Scientist: The target is a nucleotidyltransferase domain-containing protein from Chloroflexota: MSAKPFDTSVLDAALERERLALERERRQVVDRVLHLLDRWGPVYGIRSAYLFGSVARPGRFRQNSDVDLAVEQIDSQSFFRAWGHLSAELGRSLDLVELAHCPFAAKIRREGIEWTQST

The starting binder is a nanobody, numbered sequentially along its chain: QVQLQESGGGLVQAGSSLRLACAATGSFSSLAQMGWYRQAPGKQRGMVAIIYGDGYKLYADSVKGRFTISRDNAKNTVYLQMNSLKPEDTATYYCHALFLEDEDGEEDYYSYWGQGTQVTVSS

This is the structural model for those sequences.
Amino acid sequence: MSAKPFDTSVLDAALERERLALERERRQVVDRVLHLLDRWGPVYGIRSAYLFGSVARPGRFRQNSDVDLAVEQIDSQSFFRAWGHLSAELGRSLDLVELAHCPFAAKIRREGIEWTQST
Amino acid sequence: QVQLQESGGGLVQAGSSLRLACAATGSFSSLAQMGWYRQAPGKQRGMVAIIYGDGYKLYADSVKGRFTISRDNAKNTVYLQMNSLKPEDTATYYCHALFLEDEDGEEDYYSYWGQGTQVTVSS
């Protein structure tokens, strides 16, 4: 008889449960950001935005991942207030990026989760 | 991978100046932004100043005209020149950067935080 392999089934199940929990949390964060943008985006002059980075990618999100949010336009006087308000509501570090100044804006637009203010 | 190391903090009297530095070490393909954030005890972390990869700069209203952000591209170092310091500027100052890096043949987005440097302004 061949040698019995190690049984890793308990560890495998724990890792899978953690993976599923992180994926649920990622989706909840995405939904929360989209909700906040619906409610507060226009107040700050945000009409179009993209979630990008780990929050936008299944399997990439971690417990302490930042939320990466890119905006097409934002009132310059509102940038710091929007950052402070949104990060407080999310309870997470927020990266707020203006696409007009981002050298990889096209990649973000292609890969990101888009939000637009539309009727 | 990239590491951020802050320096230049200290204890100074109101009206003094300090210059913070944040050196980025490692390799990356593109920089979206670097910036300075600060957090005082019992307060939420706040943005202070941002410099984008194209050199465009943003400042919080509370520091406009007193603080200047700059970047030395040759050294991958961002500076915060802080003039006319006030006790309200007392905080731990953190450097932050967002890069696009090539990892194993794929480009991806990476966000990094420094360890923080203390600035204390006495009246």

Where do they meet?

Colleague: The nanobody's framework covers the target's helical Phe79, Phe80 and Trp83, while CDR2 meets Glu98 and His101. CDR3 spans a hydrophobic patch around the target's Phe52 and Phe104, plus its Arg57, Arg60, Asp66 and Asp95. All structures and binding effects here are computed, not measured.

Scientist: Does Ser111 to Arg, in CDR3, weaken or strengthen predicted binding?

Colleague: It weakens it. Serine hydrogen-bonds to the target's Asp66 and Asp95, and arginine forms salt bridges with both and with Asp68. Those contacts don't explain the loss, though a larger side chain may fit poorly here.

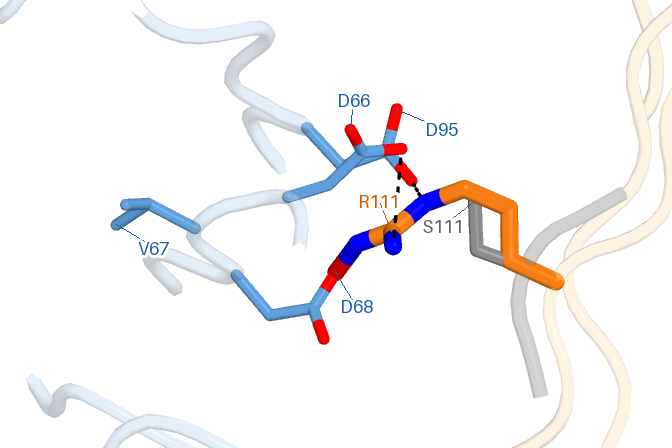
Ser111 to Arg beside the target's Asp66, Asp68 and Asp95, with the old side chain gray, the new one orange and target residues blue. Throughout, dashed lines are the polar contacts of just the one model drawn; the text follows the consensus of the predictions, so the two can differ.

Scientist: Suppose the starting design takes Ser30 to Gly in CDR1, with Phe99 to Tyr and Ser111 to Thr in CDR3. Is that an upgrade?

Colleague: No, a predicted downgrade. Glycine gives up most of serine's contact with the target's Phe104, and tyrosine loses phenylalanine's faint one. Threonine bonds to the target's Asp95 but not Asp66. Any of these could contribute.

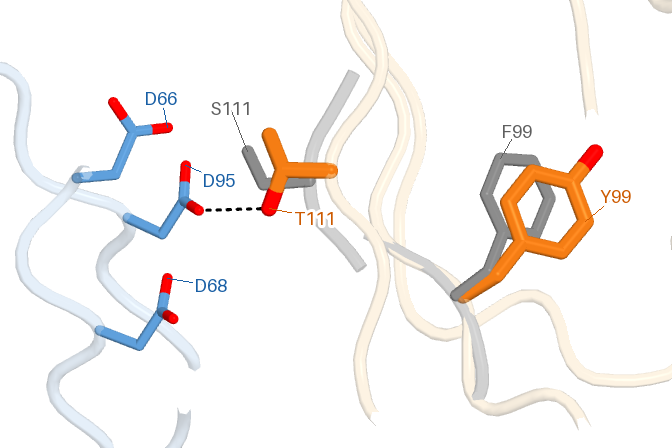
Ser111 to Thr and Phe99 to Tyr, with the target's Asp66, Asp68 and Asp95.

Scientist: Could Ser30 to Gln, with Asp54 to Ser in CDR2, weaken the interaction?

Colleague: Unlikely; it is predicted to stay similar. Glutamine still rests on the target's Phe104, and serine, like aspartate, hydrogen-bonds to His101, now through that residue's backbone. The starting design stays.

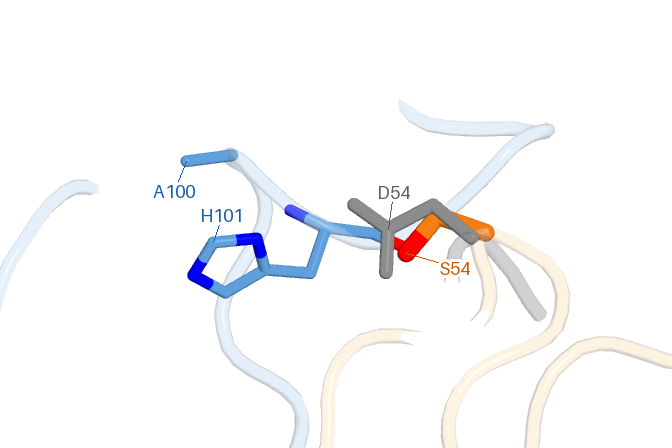
Asp54 to Ser near the target's Ala100 and His101.

Scientist: With Tyr52 to Phe and Leu58 to Arg in CDR2, plus Tyr109 to Phe in CDR3, does the binder become less sticky?

Colleague: No, stickier in the model, and this mutant becomes the working design. Position 52 loses its hydrogen bond to the target's Glu98 but gains contact with Phe79. Arg58 keeps leucine's contacts with the target's Phe79 and Phe80, adding a salt bridge to Glu98 and a bond to Ser76's backbone. Phe109 loses a bond to the target's Glu111 but stays in the hydrophobic patch. Arginine may suit Glu98 better than tyrosine does, but no mutation is isolated.

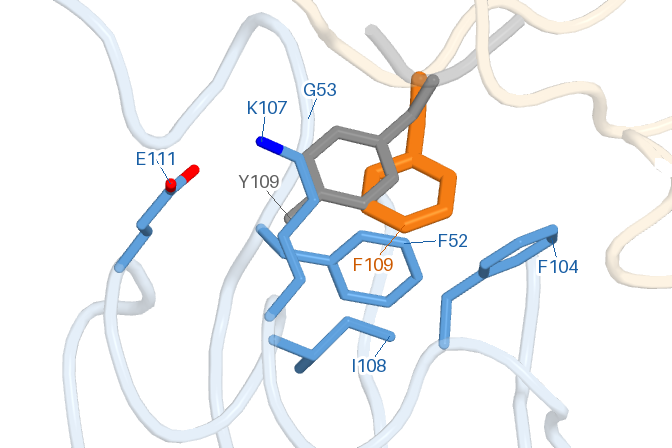
Tyr109 to Phe among the target's Phe52, Gly53, Phe104, Lys107, Ile108 and Glu111.

Scientist: Do Leu31 to Tyr and Gln33 to Pro in CDR1, with Glu106 to Asp in CDR3, weaken or strengthen binding?

Colleague: They are predicted to weaken it. Position 31 still only grazes the target, and Asp106 keeps the salt bridges to its Arg57 and Arg60. Proline trades a hydrogen bond to the target's Leu96 backbone for contact with Val97, and the binder's Asp54 loses a backbone bond to His101. Proline may strain the loop, but that is a guess.

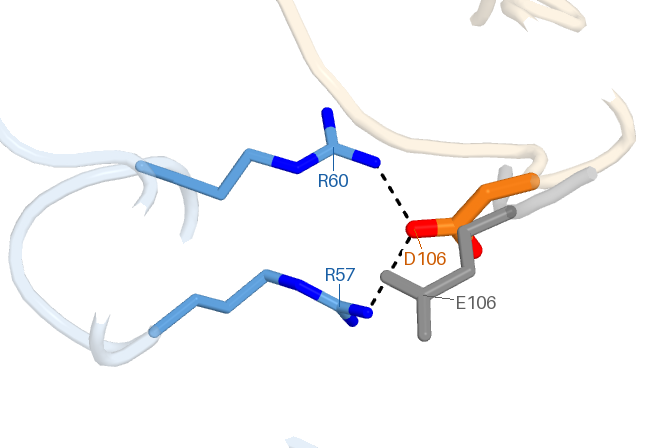
Glu106 to Asp beside the target's Arg57 and Arg60.

Scientist: Suppose we swap in only Gln33 to Ala. Is that an upgrade?

Colleague: No, a large predicted downgrade. Alanine loses the bond to the target's Leu96 and hardly reaches Val97, and the backbone bond from Asp54 to the target's His101 goes too. A lone methyl group may be too small to support this part of the interface.

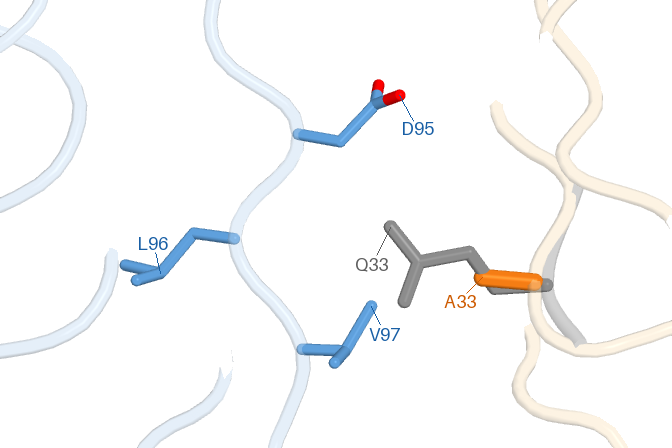
Gln33 to Ala beside the target's Asp95, Leu96 and Val97.

Scientist: Could Ser30 to Ala weaken the interaction?

Colleague: Unlikely; predicted binding holds steady. Alanine sits against the target's Phe104, which serine now only brushes, but that seems to matter little. The working design keeps serine.

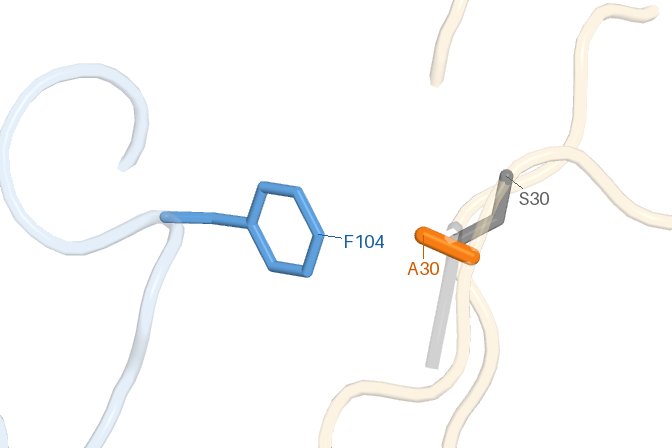
Ser30 to Ala near the target's Phe104.

Scientist: With Tyr56 to Val, in CDR2, does the binder become less sticky?

Colleague: No, it is predicted to be stickier, so valine is carried forward. Both side chains lie against the target's His101, while the binder's Arg58 loses its contacts with Ser76 and Phe79. The contacts don't account for the gain.

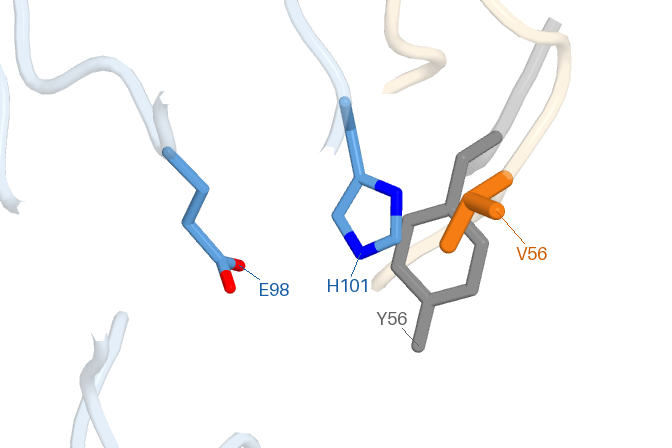
Tyr56 to Val beside the target's Glu98 and His101.

Scientist: Does Leu100 to Met, in CDR3, weaken or strengthen binding?

Colleague: It weakens predicted binding. Both residues touch the target's Phe104 and Lys107, and the binder's Asp108 even gains a salt bridge to Arg60. The cause is unclear, though leucine's shape may fit more snugly.

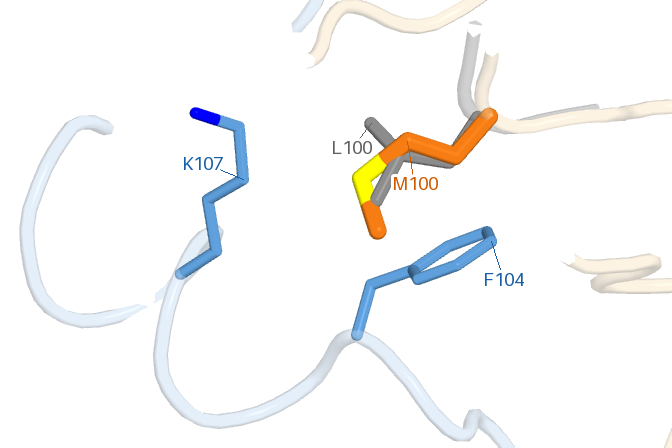
Leu100 to Met against the target's Phe104 and Lys107.

Scientist: Suppose we combine Leu100 to Ile, Phe109 to Trp and Ser111 to Thr. Is that an upgrade?

Colleague: No, a large downgrade in the model. Isoleucine loses the target's Lys107, and tryptophan loses Phe104 and Lys107 while gaining Gly53. Threonine bonds to the target's Asp95 instead of Asp66. The binder's Gln33 and Asp54 also lose bonds to the target's backbone, suggesting that the reshaped CDR3 disturbs the wider fit.

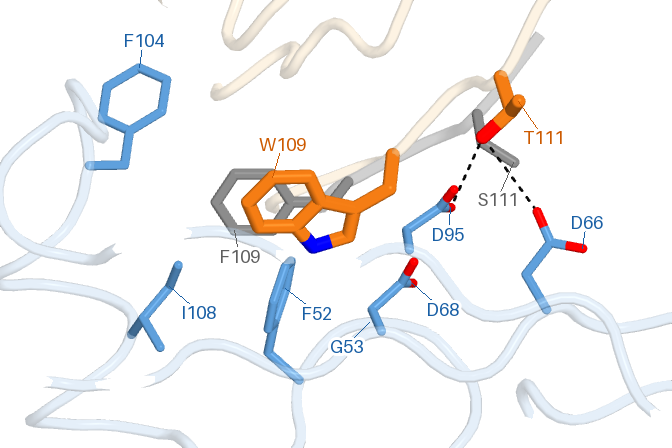
Phe109 to Trp and Ser111 to Thr, with the target's Phe52, Asp66, Asp95, Phe104 and Ile108.

Scientist: Could Glu106 to Arg weaken the interaction?

Colleague: Yes, the prediction is weaker binding. Glutamate pairs with the target's Arg57 and Arg60, whereas arginine brings a positive charge close to both, probably replacing attraction with repulsion.

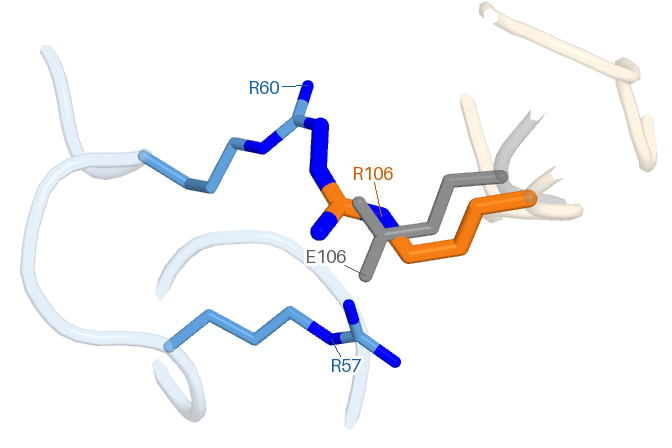
Glu106 to Arg near the target's Arg57 and Arg60.

Scientist: With Leu31 to Val and Gln33 to Thr, does the binder become less sticky?

Colleague: No, stickier by prediction, and both join the working design. Valine, like leucine, only skims the target's Pro103 and Phe104. Threonine loses the bond to the target's Leu96, so that bond appears dispensable. Meanwhile, the binder's Ile50 and Arg58 gain contact with the target's Phe79, and the binder's Phe52 with Val97. The pair may help CDR2 settle, though neither can be credited alone.

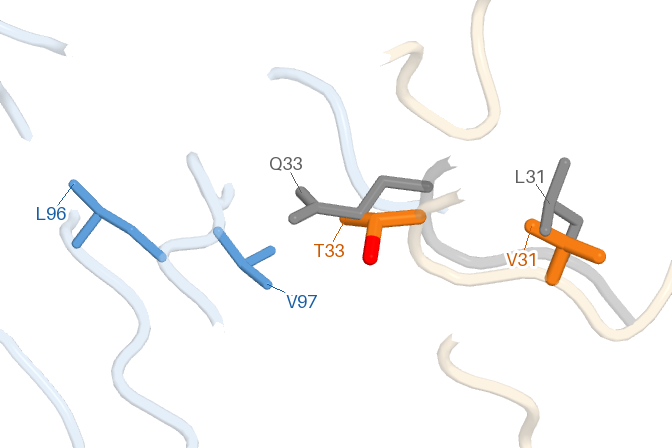
Gln33 to Thr and Leu31 to Val, with the target's Leu96 and Val97.

Scientist: Does Ala32 to Val, in CDR1, weaken or strengthen binding?

Colleague: Neither; predicted binding is steady, so alanine stays. Valine reaches the target's Val97 and Phe104, where alanine makes little contact, but the binder's Gly53 loses a backbone bond to His101. The effects may cancel.

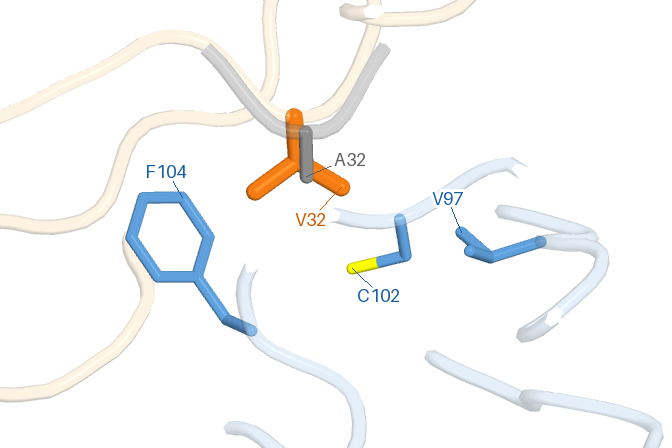
Ala32 to Val among the target's Val97, Cys102 and Phe104.

Scientist: Suppose we swap in Lys57 to Thr in CDR2 and Tyr110 to Phe in CDR3. Is that an upgrade?

Colleague: No, the model makes it a wash, and neither is kept. The binder's position 57 has no lasting contact either way. Phenylalanine loses tyrosine's hydrogen bond and packing with the target's Arg60, apparently at little cost.

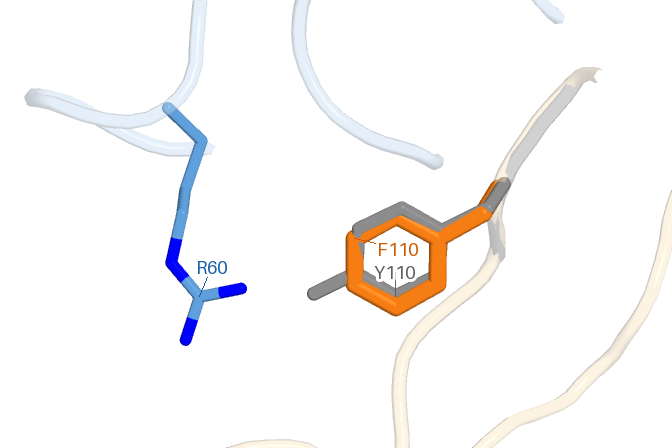
Tyr110 to Phe near the target's Arg60.

Scientist: Could Lys57 to Thr alone weaken the interaction?

Colleague: Unlikely; it is expected to stay similar. Neither side chain engages the target, so this mutant probably isn't masking a loss from Phe110. Lysine stays.

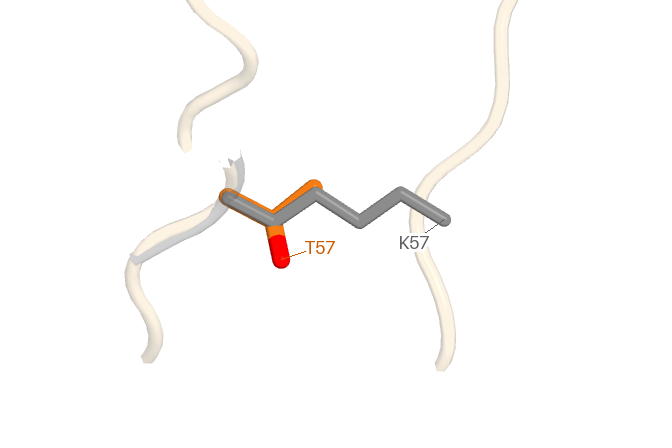
Lys57 to Thr, with no target residue close enough to draw.

Scientist: With Ser29 to Leu in CDR1, plus Lys57 to Thr, does the binder become less sticky?

Colleague: No, about equally sticky in the model, and neither is adopted. Leucine loses serine's glancing contact with the target's Phe104, and threonine again makes none. The target's Arg60 trades a hydrogen bond with Tyr110 for one with Phe109's backbone.

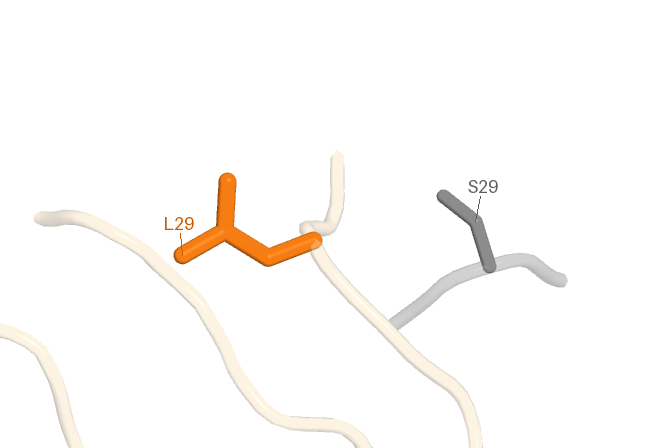
Ser29 to Leu, with the old binder laid onto the new pose and no target residue close enough to draw.

Scientist: Which design comes out best?

Colleague: The one carrying Leu31 to Val, Gln33 to Thr, Tyr52 to Phe, Tyr56 to Val, Leu58 to Arg and Tyr109 to Phe. It is predicted to bind far better than the start, with a confidently modelled interface: QVQLQESGGGLVQAGSSLRLACAATGSFSSVATMGWYRQAPGKQRGMVAIIFGDGVKRYADSVKGRFTISRDNAKNTVYLQMNSLKPEDTATYYCHALFLEDEDGEEDFYSYWGQGTQVTVSS

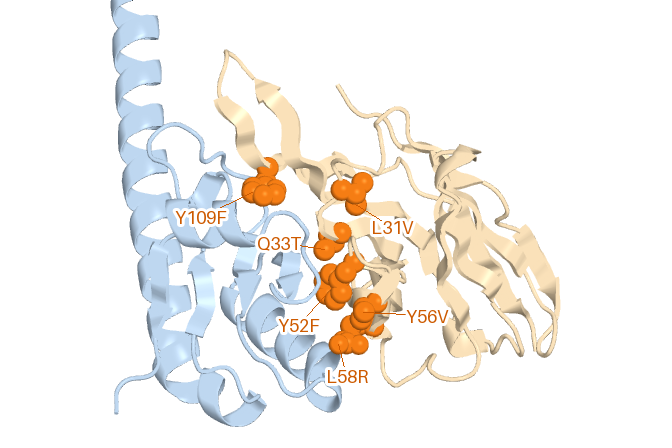
The final complex, with the target pale blue, the binder pale orange and side chains that differ from the start as orange spheres.

Scientist: So what does this target want from a binder?

Colleague: The predictions favor hydrophobic cover for its Phe79, Phe80 and Trp83, supplied by the binder's Tyr37, Met47, Ile50 and Phe52. They favor Arg58 opposite the target's Glu98, with a hydrogen-bonding residue at 54 and compact Val56 against its His101. In CDR3, Leu98, Leu100 and Phe109 cover the target's Phe52 and Phe104 patch, acids at 106 and 108 meet its Arg57 and Arg60, and small, polar Ser111 faces its Asp66. In CDR1, Val31 and Thr33 do well together.

They disfavor alanine at 33, methionine at 100 and arginine at 106 or 111. Proline at 33, isoleucine at 100, tryptophan at 109 and threonine at 111 are suspect, though seen only in combinations. Extra contacts alone don't ensure better predicted binding.